# Fitting a nanobody to the ribosome silencing factor of Acholeplasma

This site on the Acholeplasma ribosome silencing factor poses a mixed chemical problem. A loop presents neighboring aromatic rings, while the surface around it carries both acidic and basic side chains. A binder has to cover nonpolar surface without stranding charged groups away from water or a partner. The binder here is a nanobody (VHH). Nothing was measured experimentally: all structures and binding effects are computed predictions.

Target sequence: MQLLQQTIEILEKINAQDITVYEFLEKSPFYDYFVVATVNERASQSAVGYFNETLKSSIKQVEGKGQTGWLLIDLGDIVVHLFGEKDREFYGFDKRFMELKKKI

Starting nanobody: EVQLVESGGGLVQPGRSLTLSCAASGFTVDLRITGWYRQAPGKQRELVAAILRGKIEYIDSVRGRFTISRDNAKNSIYLQMNSLRPEDTALYYCARQGPNGIFSDDFLYWGQGTQVTVSS

Modelled complex:
């Protein structure tokens, strides 16, 4: 999928860690993928700019900009969740969505 | 701040119709999964219907009788309830997806609820 590949490439450019894709298939009618990654403060602050450079028309909303711990970038069929390391553990996406993990 | 205000509940006879309304503020309804849960006396709160843009989900017991819709200009969602049955009696809550990005009851934002009673 082109949008998924572009998303992963952007996250690699900002040096996001542990990029993990969860695929919903028929288990949700609302989204195709969640893309979850760990970011430090610098990467979090720059992420929206990188998405705007290549995927501006796909961005439906951004939540958590200027805040710490969790940045959400909604691309429609894909939602990008960027966490600080401890926040990723706290919100528990990896445990909650373990069965949906896609090999990439 | 996210706020959800329900209206339109009431007492109706079986087979009749009601329309519930939910006015949202603090977010745009077209951008978040939003929908309806209900809680009957002595039962757990259950999903009724949810909507995100052009995608809609219903529980099986209401499919074909209830219709969820959205009005972006009024930042509102609606539940048209036709062919009402006594088992539809419940407190109906407008809800929005929570921080985890899915529409499950653990982390939803909730309104105060509007009572629907279907009785002879």
């Amino acid at each position: 999928m082109q949008l998924l590949q572009q998303t992963i490439e952007i996250l690699e450019k900002i040096n996001a860690q542990d990029i993990t894709v969860y695929e919903f298939l028929e288990k949700s009618p609302f989204y195709d993928y969640f893309v979850v990654a760990t970011v430090n403060e610098r990467a979090s602050q720059s992420a929206v700019g990188y998405f705007n450079e290549t995927l501006k028309s796909s961005i439906k909303q951004v939540e958590g900009k200027g805040q710490t711990g969790w940045l959400l970038i909604d691309l429609g069929d894909i939602v990008v969740h960027l966490f600080g390391e401890k926040d990723r553990e706290f919100y528990g996406f990896d445990k909650r969505f373990m069965e949906l993990k896609k090999k990439i | 701040e996210v706020q959800l205000v329900e209206s339109g509940g009431g007492l109706v006879q079986p087979g009749r119709s009601l329309t519930l309304s939910c006015a949202a503020s603090g977010f745009t309804v077209d951008l978040r999964i939003t929908g309806w849960y209900r809680q009957a006396p002595g039962k757990q709160r259950e999903l009724v219907a949810a909507i995100l843009r052009g995608k809609i989900e219903y529980i099986d017991s209401v499919r074909g009788r209830f219709t969820i819709s959205r009005d972006n200009a009024k930042n509102s969602i609606y539940l048209q309830m036709n062919s009402l049955r006594p088992e539809d009696t419940a407190l109906y809550y407008c809800a929005r997806q929570g921080p985890n990005g899915i529409f499950s009851d653990d982390f939803l934002y909730w309104g105060q609820g509007t009572q629907v009673t279907v009785s002879s």

Residues are numbered sequentially along each chain, without an antibody numbering scheme. In the starting model, nanobody Ile33, Ala50, Leu52 and Lys55 gather around target Phe30, with Ile33 and Leu52 also reaching target Tyr31. CDR1 meets target Gln61 and Glu63, and CDR3 touches target Phe24, Tyr31, Trp70, Phe93 and Phe97. Each round makes a substitution in the parent sequence, meaning the best nanobody so far, and is judged against it.

## Round 1: p.Glu57Ala

Nanobody Glu57, in CDR2, rests against target Pro29. Trimming it to alanine leaves predicted affinity about the same, and the parent sequence stays. Ala57 only grazes target Pro29 and Phe30, so the longer side chain seems to offer little net benefit here.

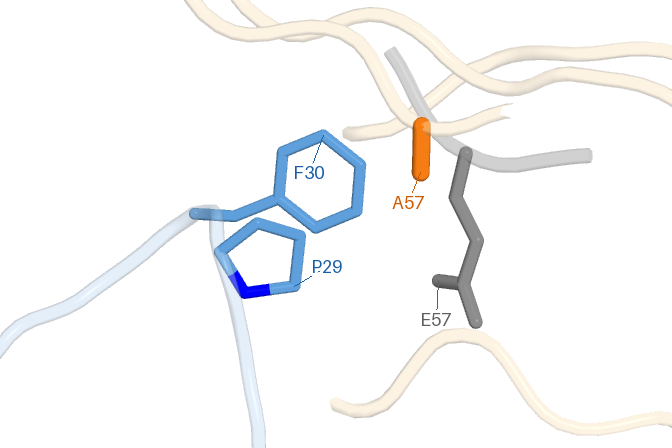
The p.Glu57Ala substitution beside target Pro29 and Phe30, with the old side chain gray, the new one orange and target residues blue. Each close-up shows one of several predicted models, with close polar atoms joined by dashes; the text counts only contacts that most of the models share.

## Round 2: p.Leu52Ile

Leu52 of CDR2, which lies against target Phe30 and Tyr31, is exchanged for its isomer isoleucine. Predicted affinity decreases. The variant cannot be placed reliably on the target, but since both side chains are hydrophobic, the likely difficulty is shape: isoleucine branches closer to the backbone.

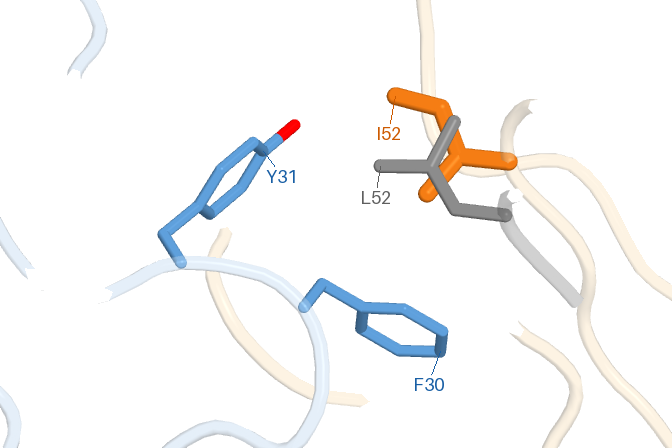
The p.Leu52Ile substitution with target Phe30 and Tyr31.

## Round 3: p.Ile33Lys

Ile33 of CDR1 touches the same target rings, Phe30 and Tyr31. Lysine in its place is strongly disfavored by the calculation. No dependable pose emerges; a plausible explanation is that an ammonium group pays heavily to shed water in a largely nonpolar contact.

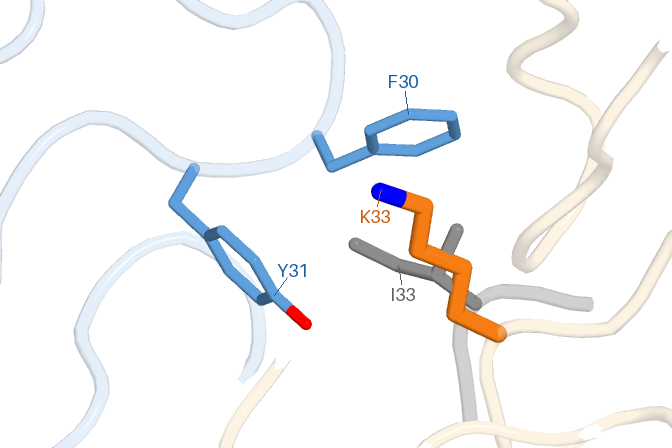
The p.Ile33Lys substitution with target Phe30 and Tyr31.

## Round 4: p.Ile33Glu

Glutamate now replaces nanobody Ile33 at its contact with target Phe30 and Tyr31. Predicted affinity decreases sharply, and the binding geometry is again uncertain. With both charges faring so poorly, the position probably needs nonpolar bulk against the rings, and isoleucine stays.

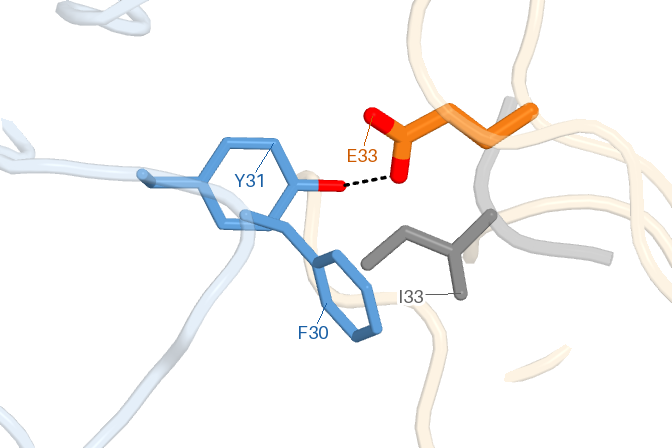
The p.Ile33Glu substitution with target Phe30 and Tyr31.

## Round 5: p.Leu52Gln

Nanobody Leu52, also seated on target Phe30 and Tyr31, becomes glutamine. The calculation disfavors this by a wide margin. There is no trustworthy pose to inspect, but the result suggests that even a neutral amide is a poor substitute for leucine's branched hydrocarbon tip beside these aromatics.

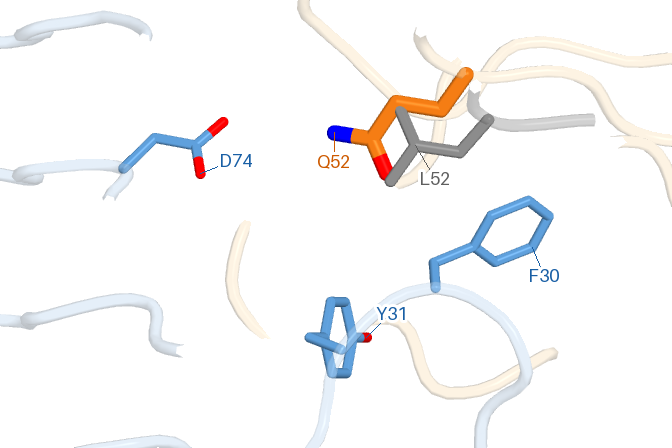
The p.Leu52Gln substitution with target Phe30, Tyr31 and Asp74.

## Round 6: p.Leu31Asn

Leu31 of CDR1 leans on target Gln61 and shares a backbone hydrogen bond with it. With asparagine here, predicted affinity increases, and the variant becomes the parent sequence.

Asn31 preserves both interactions. Elsewhere, nanobody Arg53 gains packing against target Lys60 and a salt bridge to target Asp74. A small amide may suit this polar patch better than leucine, and part of the benefit may come indirectly through CDR2.

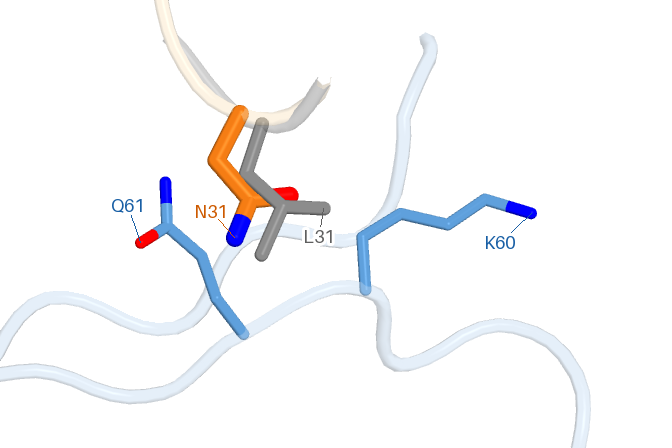
The p.Leu31Asn substitution with target Lys60 and Gln61.

## Round 7: p.Gly101Ile

Gly101 of CDR3 only brushes target Tyr31 and Phe34. Giving it an isoleucine side chain is disfavored by the calculation. Ile101 finds no lasting contact with the target, so it may restrict a loop that relies on glycine's flexibility while offering nothing in return.

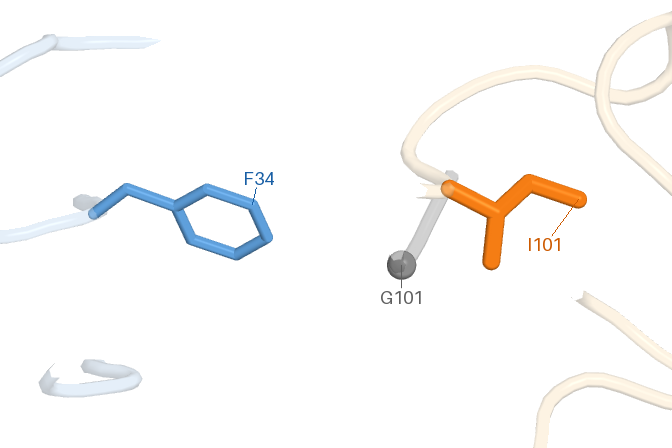
The p.Gly101Ile substitution with target Phe34.

## Round 8: p.Arg53Val

Valine replaces Arg53 of CDR2, which lies along target Lys60 and pairs with target Asp74. A large decrease in predicted affinity follows, and the complex is no longer modelled with confidence. Valine has neither arginine's reach nor its charge, making loss of the salt bridge a likely cause.

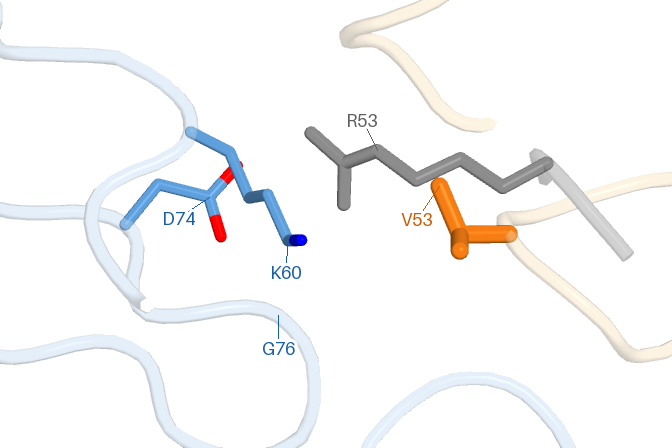
The p.Arg53Val variant laid onto the earlier design's pose, with target Lys60, Asp74 and Gly76.

## Round 9: p.Asp106Thr

In the parent sequence, Asp106 of CDR3 forms a salt bridge with Arg96 on a target helix. When it becomes threonine, predicted affinity decreases. Thr106 makes no persistent target contact, presumably because a neutral hydroxyl cannot hold the arginine as a carboxylate does.

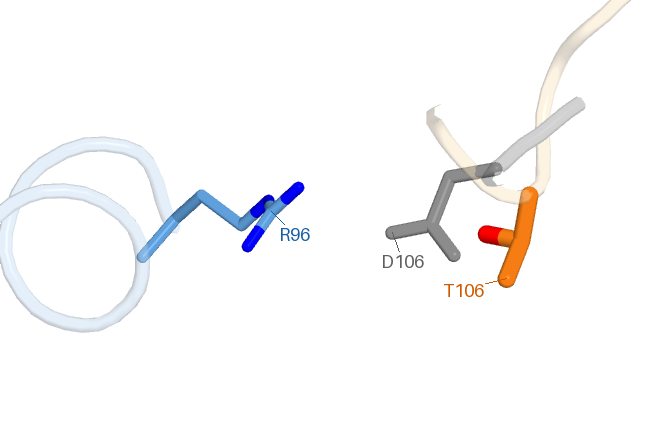
The p.Asp106Thr substitution with target Arg96.

## Round 10: p.Asp106Trp

The same nanobody aspartate, the partner of target Arg96, is changed to tryptophan. The calculation disfavors the variant. Trp106 does lie against the arginine, and nanobody Glu57 picks up contact with target Phe30, but the salt bridge is gone. Taken with threonine, this suggests that charge matters more here than contact area.

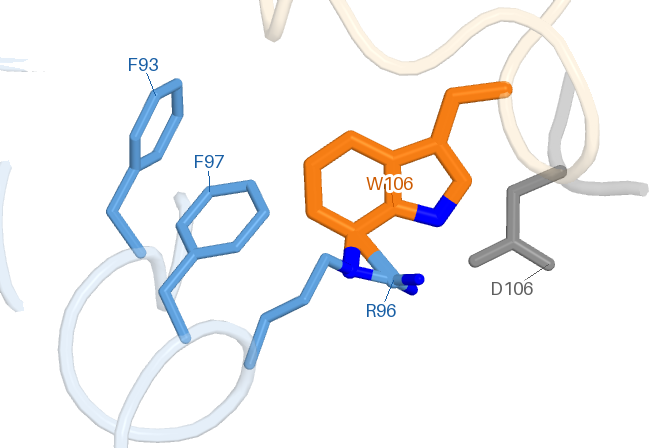
The p.Asp106Trp substitution with target Phe93, Arg96 and Phe97.

## Round 11: p.Asn100Asp

Asn100 of CDR3 sits in glancing contact with target Phe34, Phe93, Arg96 and Phe97. Aspartate, similar in shape but charged, leaves predicted affinity essentially unchanged and is not carried forward. Asp100 does settle against target Arg96 and form a salt bridge; perhaps the cost of desolvating the carboxylate cancels the attraction.

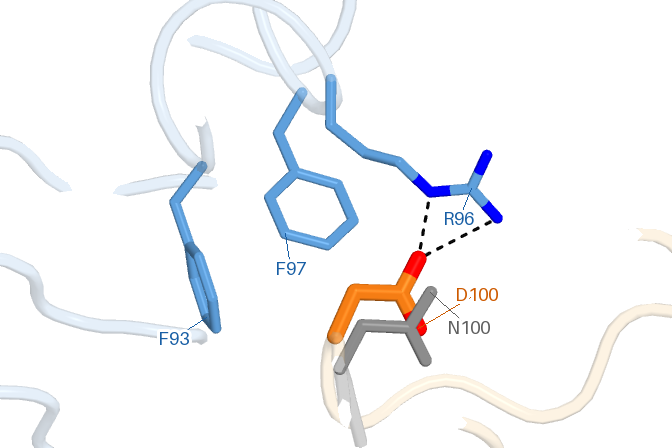
The p.Asn100Asp substitution with target Phe93, Arg96 and Phe97.

## Round 12: p.Glu57Ala

Nanobody Glu57, still against target Pro29, is shortened to alanine in the parent sequence that carries Asn31. This time the substitution is favored by the calculation and is kept.

Ala57 again only skims target Pro29 and Phe30. The gains appear in CDR3, where Asn100 meets target Phe97, and Ile102 adds packing with target Lys27 and a backbone hydrogen bond to target Ser28. Removing the glutamate may let the nanobody settle differently, although the contacts do not explain why this depends on the background.

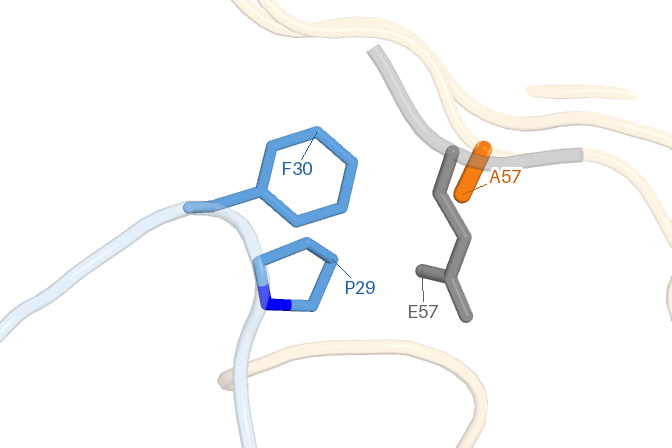
The p.Glu57Ala substitution with target Pro29 and Phe30.

## Round 13: p.Leu52Ile

In the updated parent sequence, isoleucine again replaces nanobody Leu52 against target Phe30 and Tyr31. Predicted affinity decreases steeply. Ile52 keeps contact with Phe30 but loses Tyr31, and the hydrogen bond from nanobody Gln97 to that tyrosine also disappears. Leucine's shape apparently lets it span both rings and support the neighboring polar contact.

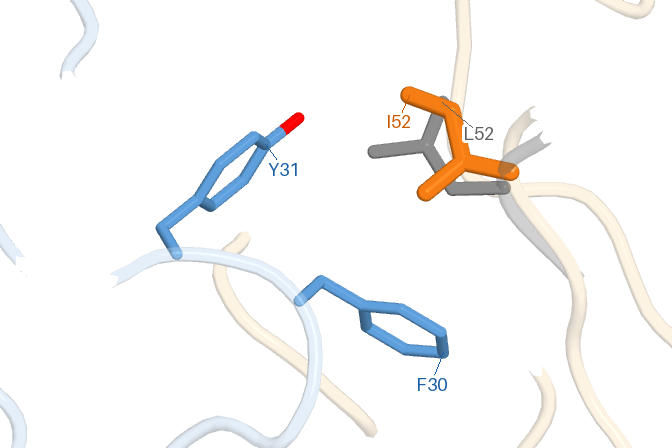
The p.Leu52Ile substitution beside target Phe30 and Tyr31.

## Round 14: p.Arg32Lys

Arg32 of CDR1, salt-bridged to target Glu63, is swapped for lysine. Predicted affinity increases, and Lys32 joins the parent sequence. The salt bridge survives, while nanobody Asn31 loses its backbone hydrogen bond to target Gln61. Lysine's smaller charged group may fit more easily, but the contacts alone do not account for the gain.

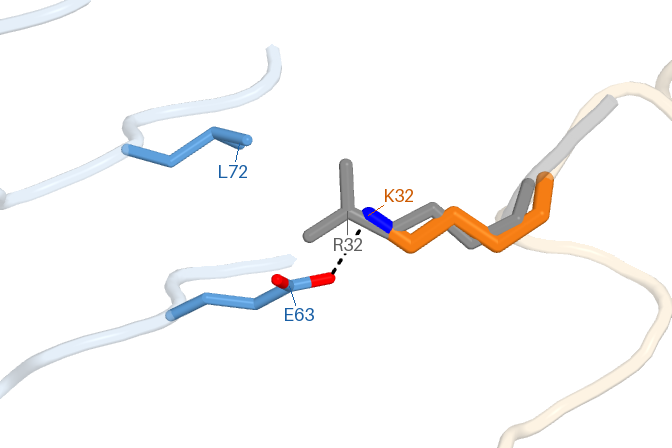
The p.Arg32Lys substitution with target Glu63 and Leu72.

## Round 15: p.Lys55Leu

Lys55 of CDR2 both touches target Phe30 and forms a salt bridge with target Asp77. Leucine at this position is heavily disfavored by the calculation, which yields no reliable pose. Leucine could in principle cover the ring, but it cannot pair with the aspartate, so lysine's combination of a hydrocarbon stem and a charged tip is probably what counts.

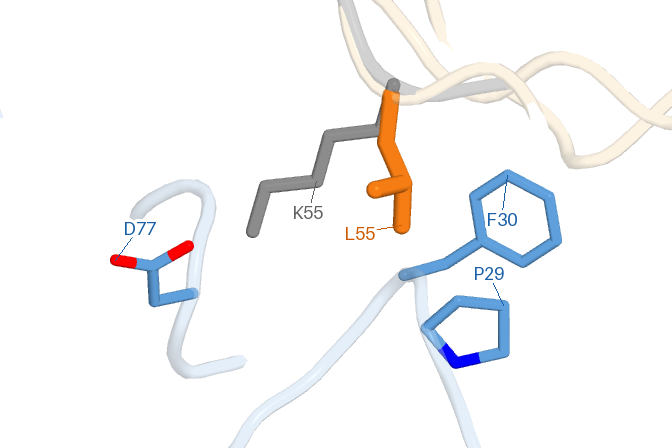
The p.Lys55Leu variant laid onto the earlier design's pose, with target Pro29, Phe30 and Asp77.

## Round 16: p.Ile51Leu

Ile51 of CDR2, in marginal contact with target Phe30, becomes leucine. The calculation shows no clear preference, so isoleucine remains. Leu51 is just as peripheral, which may explain why branching matters so much less here than at neighboring position 52.

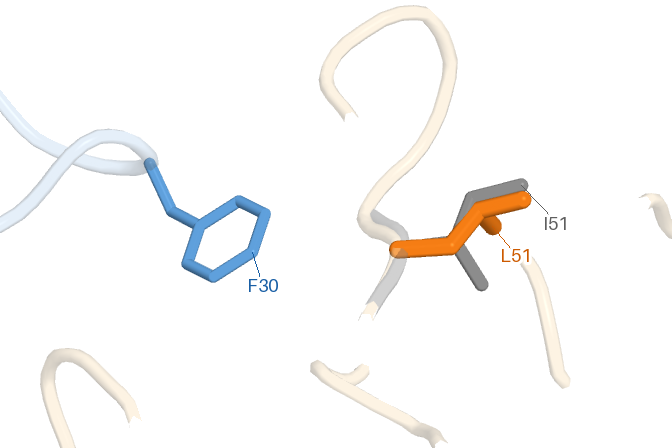
The p.Ile51Leu substitution with target Phe30.

## Round 17: p.Phe103Tyr

Phe103 of CDR3 lies against target Pro29 and Phe30, and tyrosine adds a hydroxyl to its ring. Predicted affinity holds roughly level, and the parent sequence is retained. Tyr103 keeps the same partners, suggesting that the ring does the work and the hydroxyl is merely tolerated.

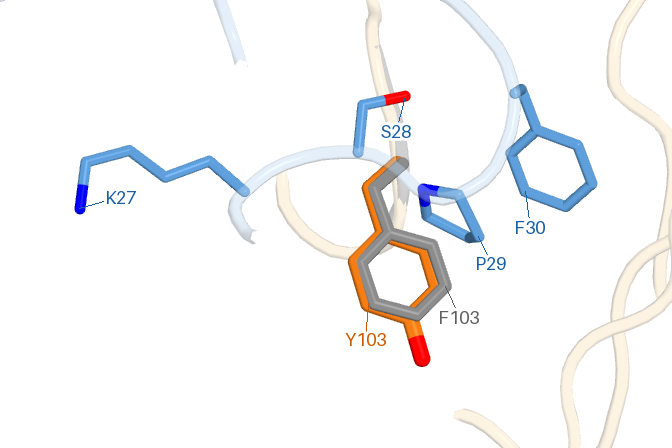
The p.Phe103Tyr substitution with target Lys27, Ser28, Pro29 and Phe30.

## Round 18: p.Asp105Pro

Proline replaces Asp105 of CDR3, another salt-bridge partner of target Arg96. The result is a large decrease in predicted affinity.

Pro105 has no stable target contact. Nanobody Asn100 loses a hydrogen bond to target Arg96, and nanobody Ile102 loses its hold on target Lys27 and Ser28. Nanobody Phe107 now touches Arg96, and Asn31 regains its backbone hydrogen bond to target Gln61, but these evidently do not compensate. Proline probably reshapes the loop as well as removing a charge, and this round cannot separate the two effects.

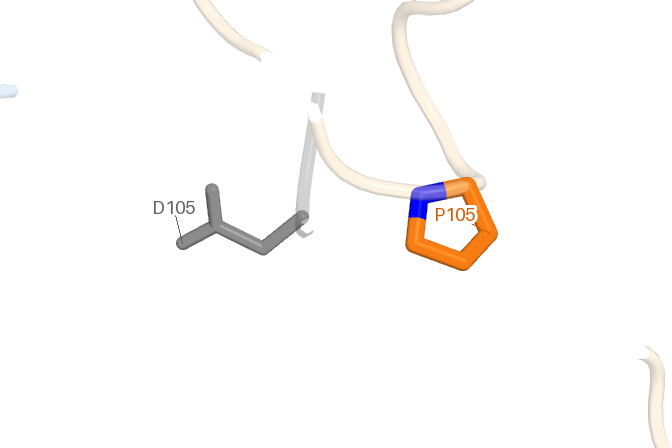
The p.Asp105Pro substitution, with the old binder laid onto the new pose and no target residue close enough to draw.

## The best design and what the target asks of a binder

The best design is the variant from round 14, carrying p.Leu31Asn/p.Arg32Lys/p.Glu57Ala. The calculation favors it strongly over the start, and its interface is modelled with confidence.

Final nanobody: EVQLVESGGGLVQPGRSLTLSCAASGFTVDNKITGWYRQAPGKQRELVAAILRGKIAYIDSVRGRFTISRDNAKNSIYLQMNSLRPEDTALYYCARQGPNGIFSDDFLYWGQGTQVTVSS

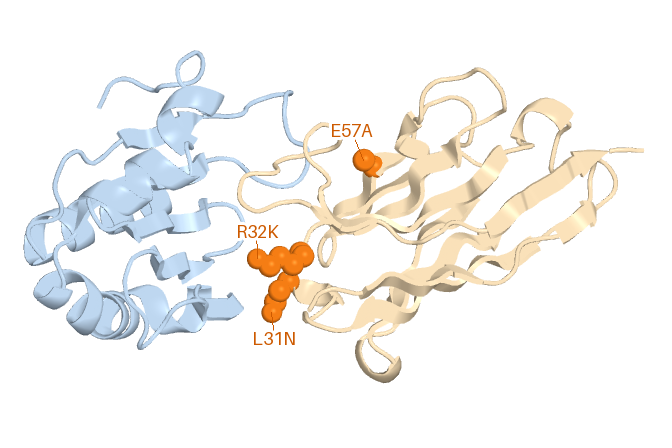
The whole final complex, with the target pale blue, the nanobody pale orange and side chains that differ from the start as orange spheres.

The predictions favor a closely fitted nonpolar center over target Phe30 and Tyr31. On the nanobody, that means isoleucine at 33 and specifically leucine at 52, with either phenylalanine or tyrosine at 103. Nanobody Ala50, Gln97, Pro99 and Ile102 add further modelled contacts, though none was varied.

Around that center, the calculation prefers complementary charges: nanobody Lys32 with target Glu63, Arg53 with target Asp74, Lys55 with target Asp77, and Asp105 and Asp106 with target Arg96. A further acid at nanobody position 100 brings no clear benefit. At the edges of the binding surface, it favors polar asparagine at 31 and, with that in place, small alanine at 57.

The predictions argue against charge at nanobody position 33, against an amide or altered branching at 52, and against trading the established salt bridges for neutral side chains. They also disfavor isoleucine at 101 and proline at 105, probably because CDR3 needs to keep a conformation that reaches both the target's aromatic loop and its Arg96 helix.